Side-chain changes in a minibinder against a MarR family regulator

The target was a DNA-binding transcriptional regulator of the MarR family. The site was a mostly helical surface, rich in charged and polar side chains, and the binder was a helical miniprotein of 89 residues.

Target sequence: MTTDLEALGQAIKRAQYRNHRTMDAALSDVGVSLVQWDALRAIDRMPGASGHDLAVATFQSDQAFGTLATRLVERDLIVRSAGRGRRLVHTLTDTGRAALDGGHEIAAEVLQDLFAPLHEAQRGALMEALAVLTAQETVIATSPATPARESSTTTNGSMPIRVARTV

Starting design: SDEREEFLRAARELLRLLDRSSDPNMNAIIAAWFAAKELYDFFDNGGSDDPEAQEEFVREGRRVLERAAEQIEDPEIRAAIRRLIGFLQ

Structure prediction before any mutation:
Amino acid sequence: MTTDLEALGQAIKRAQYRNHRTMDAALSDVGVSLVQWDALRAIDRMPGASGHDLAVATFQSDQAFGTLATRLVERDLIVRSAGRGRRLVHTLTDTGRAALDGGHEIAAEVLQDLFAPLHEAQRGALMEALAVLTAQETVIATSPATPARESSTTTNGSMPIRVARTV
Amino acid sequence: SDEREEFLRAARELLRLLDRSSDPNMNAIIAAWFAAKELYDFFDNGGSDDPEAQEEFVREGRRVLERAAEQIEDPEIRAAIRRLIGFLQ
Repeated sequence: MTTDLEALGQAIKRAQYRNHRTMDAALSDVGVSLVQWDALRAIDRMPGASGHDLAVATFQSDQAFGTLATRLVERDLIVRSAGRGRRLVHTLTDTGRAALDGGHEIAAEVLQDLFAPLHEAQRGALMEALAVLTAQETVIATSPATPARESSTTTNGSMPIRVARTV
Repeated sequence: SDEREEFLRAARELLRLLDRSSDPNMNAIIAAWFAAKELYDFFDNGGSDDPEAQEEFVREGRRVLERAAEQIEDPEIRAAIRRLIGFLQ
């Protein structure tokens, strides 16, 4: 029996939709959107990274990340300081750390519930399959078929790639 | 600004309606949800200082919302989409 690939694509879209909105709603309990929380997570994981590197990691344009970072500074979640050359370095404040850590706790609960219908073997197989599918993403970044705007452009139509990753 | 806050309120209402929807065109509901959410996050974070970059971002979201409004059957959702698009003109 051959898998219906169109139906599989729709299933991935529905799963991402459910994951994203559930996580975003839950993170309001620590005062951040999913996009903001993902930025805090990227800053923590990439100490010393440039704004450009952080924008790429969070699927944002350089300008969108800059705007997001300015908001995080206004909320005392991060500080920006001078780095090498004119590059800005982003670091979490104690308040930002608390929001990141609280978000990890929330994410653990939300993801446990979202994946509860799957047995452990199914989760492992899904993780392996998704890893294979997303490994091509880094190669595609150099493809001439990509539209002109890297940071904001969707490549596949109905669902933007730029949607913040669920944890 | 007052206009920014009105946009954010309209986007929150659309997101609320989309979350509750049982519309048979689930692809359009999902597309509208992500477009509305992406626009909401963008403007809630202050938007872009570059007017051309902002318009290019907004144009993408507007196109997705317009297509979704053509496919969604729920008239309340269609009205909420059109209201949101009105801010993006």

All structures and effects on binding came from computational prediction, and none was measured. Each mutant was made from, and compared with, the working design, meaning the best design up to that point.

Leucine in place of Phe34, in binder helix 2, was predicted to be harmless but no improvement, and was not kept. The phenylalanine lay against target Tyr17, His20 and Met159, whereas leucine, in a shifted pose, touched only Tyr17. A smaller hydrophobic side chain apparently could suffice here.

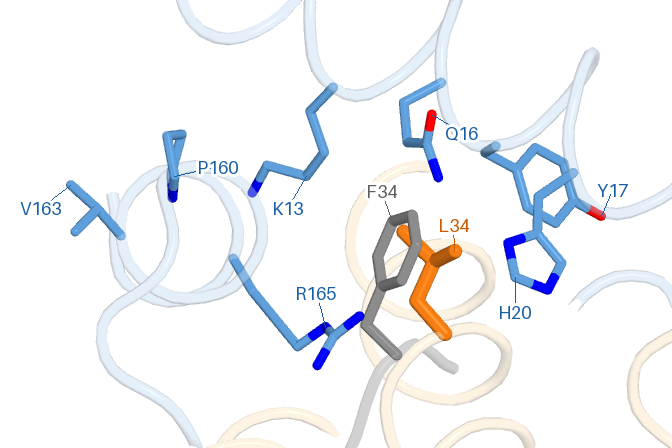
Leucine (new, orange) in place of binder Phe34 (old, gray), with target residues in blue, including Tyr17 and His20. These views use one predicted model apiece and draw its polar contacts as dashes; the text follows the consensus of the predictions, so the two can differ.

Tryptophan in place of Ile30, also in helix 2, was predicted to be harmful. The isoleucine nestled among target Lys13, Arg14 and Tyr17, and the mutant could not be placed reliably on the target. The indole was probably too bulky for that space.

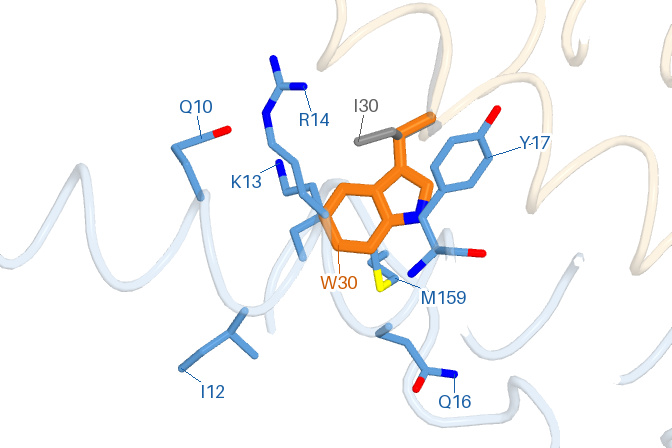
Tryptophan in place of Ile30, overlaid on the earlier pose, with target Lys13, Arg14 and Tyr17.

Histidine in place of Ala31, with isoleucine in place of Asp44, gave a poorer predicted binder. Of these helix 2 residues, Ala31 had no lasting target contact and Asp44 only grazed target Arg71. The mutant's binding mode was uncertain, and the loss could not be assigned to either change.

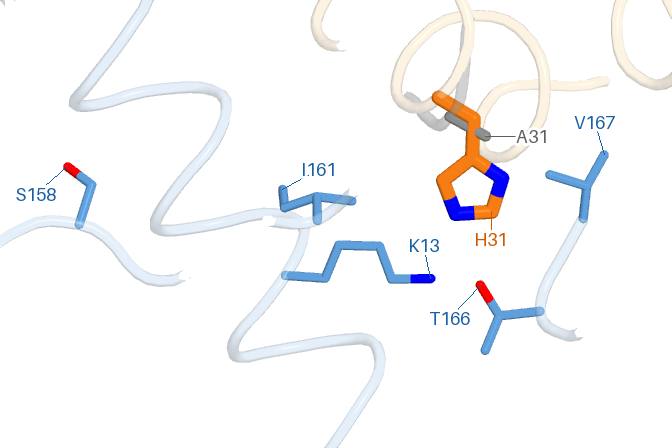
Histidine in place of Ala31, with target Lys13, Ser158 and Ile161.

With isoleucine in place of Phe34, the binder was predicted to bind more weakly. The ring's packing against target Tyr17, His20 and Met159 gave way to an ill-defined complex. Since leucine had been tolerated, shape was the likely cause: isoleucine branches next to the backbone, which restricts its packing and suits a helix less well.

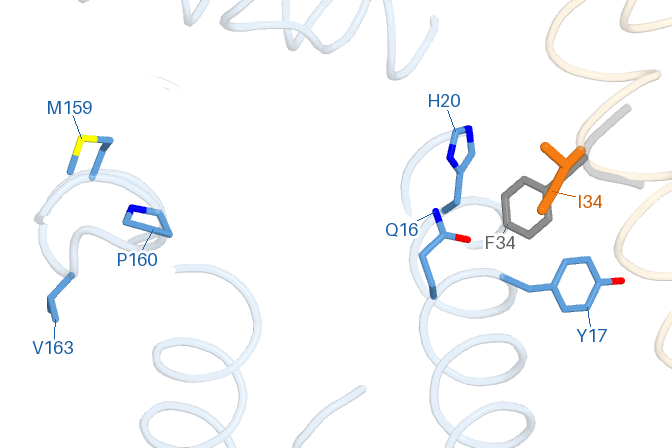
Isoleucine in place of Phe34, with target Tyr17, His20 and Met159.

Asparagine in place of Asp19 and serine in place of Arg67 together had a negative predicted effect. Asp19, in binder helix 1, had formed a salt bridge and a backbone hydrogen bond with target Arg21, while Arg67, in helix 3, had no regular partner on the target. No dependable pose emerged. Losing the charge pair may have contributed, but that change was not tested alone.

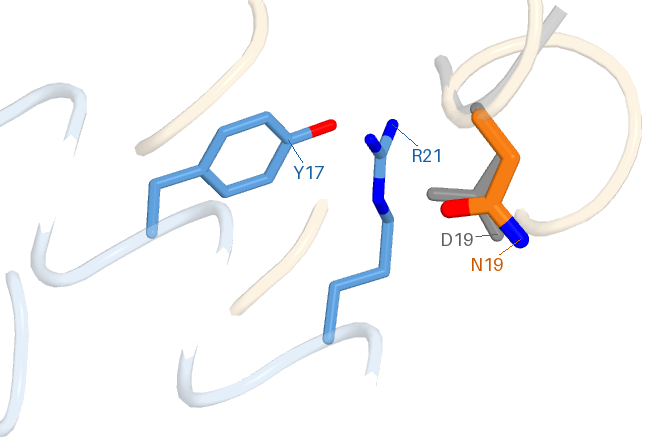
Asparagine in place of Asp19, with target Tyr17 and Arg21.

Lysine in place of Ser48, in a binder loop, was predicted to destabilize the complex. The serine only brushed target Gln63 and Thr67, and the mutant's placement was unreliable. Such light contacts did not explain the loss.

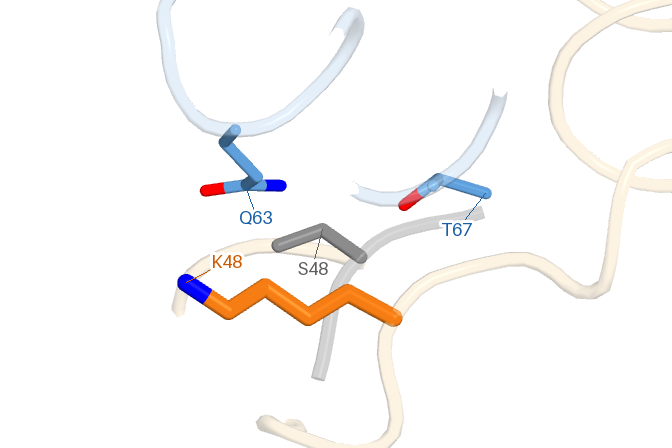
Lysine in place of Ser48, with target Gln63 and Thr67.

Tyrosine in place of Phe42, in helix 2, was predicted to be helpful. The phenylalanine had made no consistent target contact, but the tyrosine, with the binder repositioned, packed against target Gln63 and hydrogen-bonded to it. The added hydroxyl presumably let the ring engage this polar patch. This mutant replaced the starting sequence as the working design.

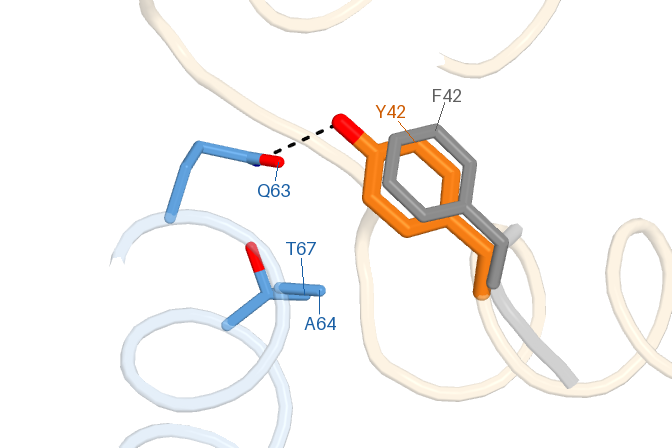
Tyrosine in place of Phe42, with target Gln63, Ala64 and Thr67.

Threonine in place of Ala53, in helix 3, made a poorer predicted binder. Both residues rested against target Gln63, but the pose moved: binder Asp44 gained a backbone hydrogen bond with target Arg71, and binder Asn27 lost its hydrogen bond to target Gln10. The larger, branched side chain may have fitted only at a cost elsewhere.

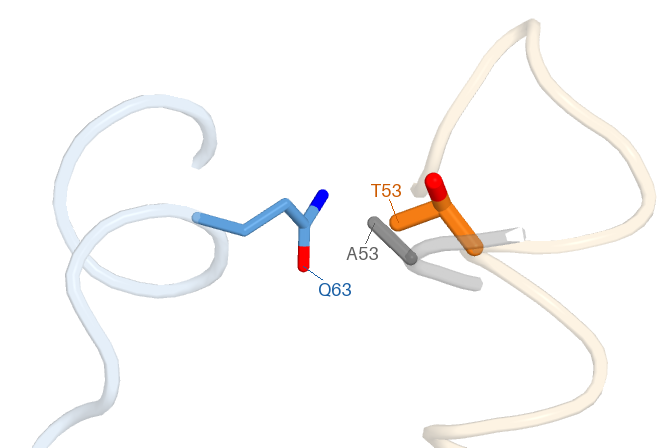
Threonine in place of Ala53, with target Gln63.

The predicted effect of glutamate in place of Ala31 was negative. The alanine had no stable target contact, and the mutant gave no trustworthy pose. An acid might have been expected to suit nearby target Lys13, so the contacts left this result unexplained.

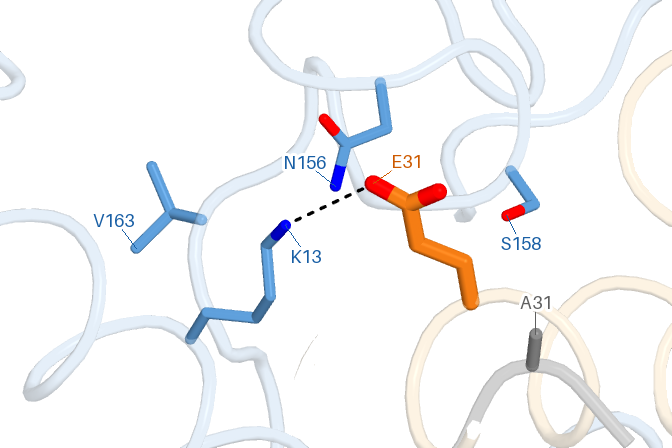
Glutamate in place of Ala31, with target Lys13, Asn156 and Ser158.

Glutamine in place of binder Arg67 was predicted to be harmful. The arginine did not steadily touch the target, yet without it the binding mode became uncertain. Both mutants lacking it fared worse, which suggested an indirect role, perhaps in supporting the binder's fold.

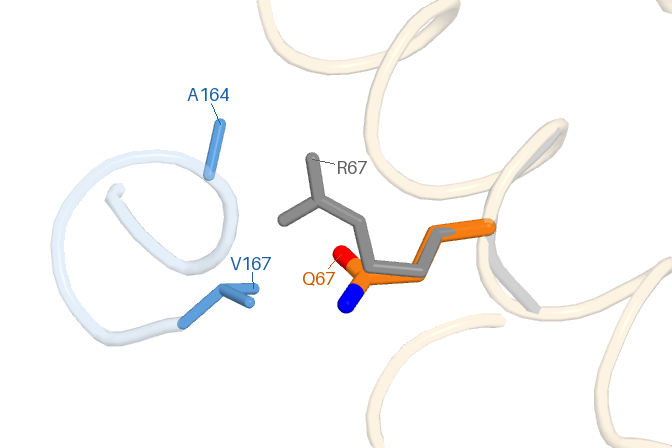
Glutamine in place of Arg67, overlaid on the earlier pose, with target Ala164 and Val167.

A mutant with lysine in place of Glu38, in helix 2, was predicted to bind more tightly. The glutamate, originally paired with target Arg162, only skimmed target Met159 in the working design. The pose shifted and the lysine found no fixed partner, so direct contacts did not account for the gain, though altered charge balance might have. Lys38 was carried forward with Tyr42.

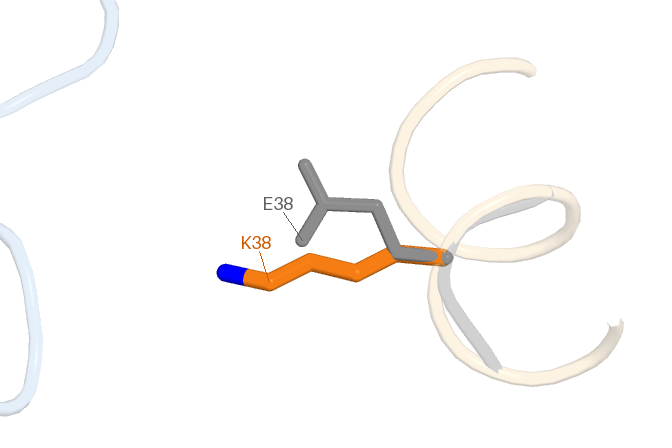
Lysine in place of Glu38, with the old binder overlaid on the new pose and no target residue close enough to draw.

Valine in place of Phe34 was predicted to destabilize the complex severely. In the working design the ring covered target Gln16, Tyr17 and His20, while the mutant had no well-defined position. Valine branches like isoleucine and is shorter still, so it probably could not reach across this patch.

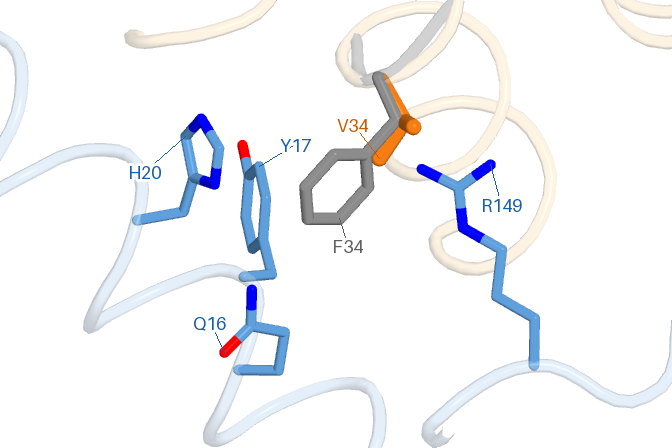
Valine in place of Phe34, overlaid on the earlier pose, with target Gln16, Tyr17 and His20.

Aspartate in place of Ala31 was predicted to stabilize the complex. Where alanine had lacked a partner, aspartate formed a salt bridge with target Lys13 in an adjusted pose, and it joined the working design. Charge alone seemed insufficient, given the glutamate result. The shorter side chain may have positioned its carboxylate better, although Lys38, absent from the glutamate mutant, could also have mattered.

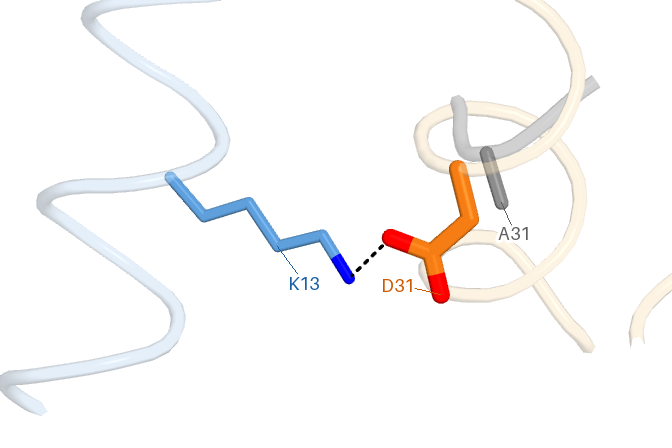
Aspartate in place of Ala31, with target Lys13.

Phenylalanine in place of Met26, in helix 2, had an essentially neutral predicted effect. Methionine lay against target Arg14 and Tyr17, and phenylalanine against Arg14 alone, suggesting some latitude in hydrophobic shape here. The working design kept methionine.

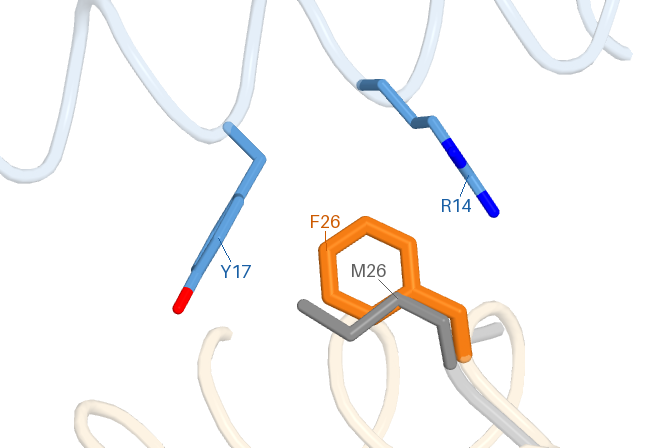
Phenylalanine in place of Met26, with target Arg14 and Tyr17.

Asparagine in place of Trp33, in helix 2, gave a far poorer predicted binder. The indole had spanned target Tyr17, His20 and Arg21, and no reliable complex was obtained without it. A small polar amide presumably could not replace so broad a packing surface.

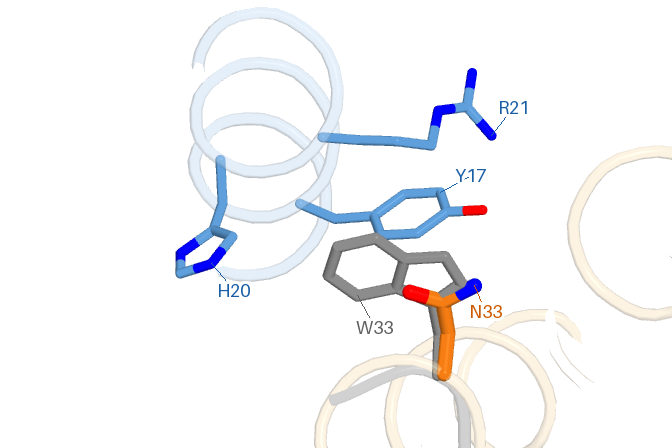
Asparagine in place of Trp33, overlaid on the earlier pose, with target Tyr17, His20 and Arg21.

Aspartate in place of Asn27, in helix 2, and glutamate in place of Phe57, in helix 3, had a positive predicted effect together. Asn27 had by then merely rested against target Gln10; Asp27 kept that contact, hydrogen-bonded to Gln10 and formed a salt bridge with target Arg14. At binder position 57, packing against target Ala64 was exchanged for a hydrogen bond to target Ser61. Both acids plausibly suited their polar surroundings, but their contributions could not be separated. Both were kept.

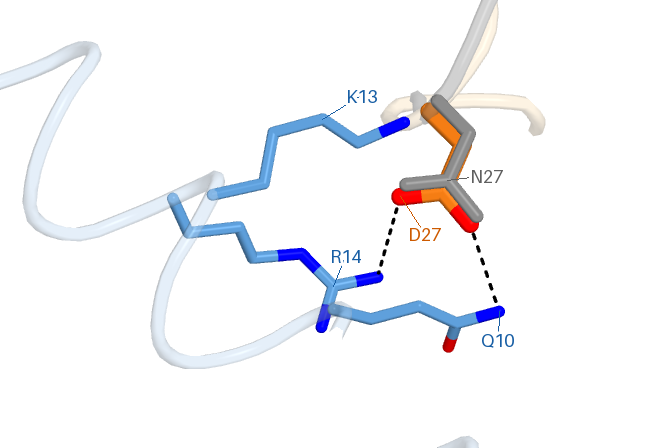
Aspartate in place of Asn27, with target Gln10, Lys13 and Arg14.

With phenylalanine in place of both Tyr42 and Glu57, the binder was predicted to bind much more weakly. As the pose changed, binder residue 42 moved from target Ala64 to Thr67, and residue 57 traded its hydrogen bond with target Ser61 for packing against target Gly157 and Ser158. Restoring the two original rings removed polar groups that this region seemed to favor, though the share of each was unknown.

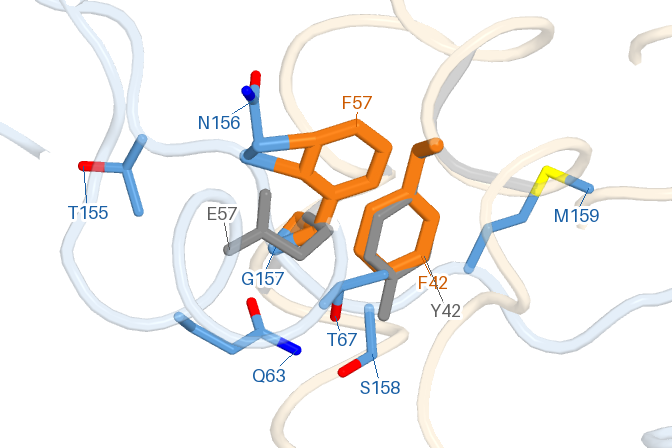
Phenylalanine in place of Glu57 and Tyr42, with the old binder overlaid on the new pose and target Gln63, Thr67, Gly157 and Ser158 drawn.

The best design overall carried Asp27, Asp31, Lys38, Tyr42 and Glu57. It was a far better predicted binder than the starting design, and its interface was modelled with confidence.

Final design: SDEREEFLRAARELLRLLDRSSDPNMDAIIDAWFAAKKLYDYFDNGGSDDPEAQEEEVREGRRVLERAAEQIEDPEIRAAIRRLIGFLQ

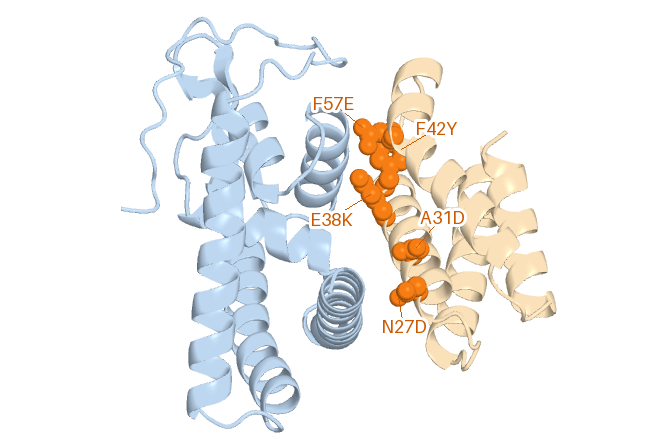
The final complex, with the target pale blue, the binder pale orange and side chains that differ from the start as orange spheres.

Against this target, the predictions favored a hydrophobic core on binder helix 2, gathered around target Tyr17 and His20. It called for a broad aromatic at position 33, a moderately sized aliphatic residue at 30 and phenylalanine or leucine at 34, with methionine or phenylalanine acceptable at 26. Around that core they favored aspartates at binder positions 19, 27 and 31, facing target Arg21, Arg14 and Lys13 respectively, although only Asp31 was tested on its own. Along the target stretch from Ser61 to Ala64, they favored binder Tyr42, a small residue at 53 and, less certainly, Glu57.

Binder Lys38 and Arg67 were preferred despite lacking steady target contacts. The salt bridge from binder Lys37 to target Asp24 and the hydrogen bonds from binder Asn45 and Gly47 to target Gln36 and Thr67 appeared in both the starting and final models but went untested. The predictions argued against a small polar residue at binder position 33, tryptophan at 30, β-branched residues at 34 or 53, glutamate at 31, lysine at 48, and phenylalanines at 42 and 57 together.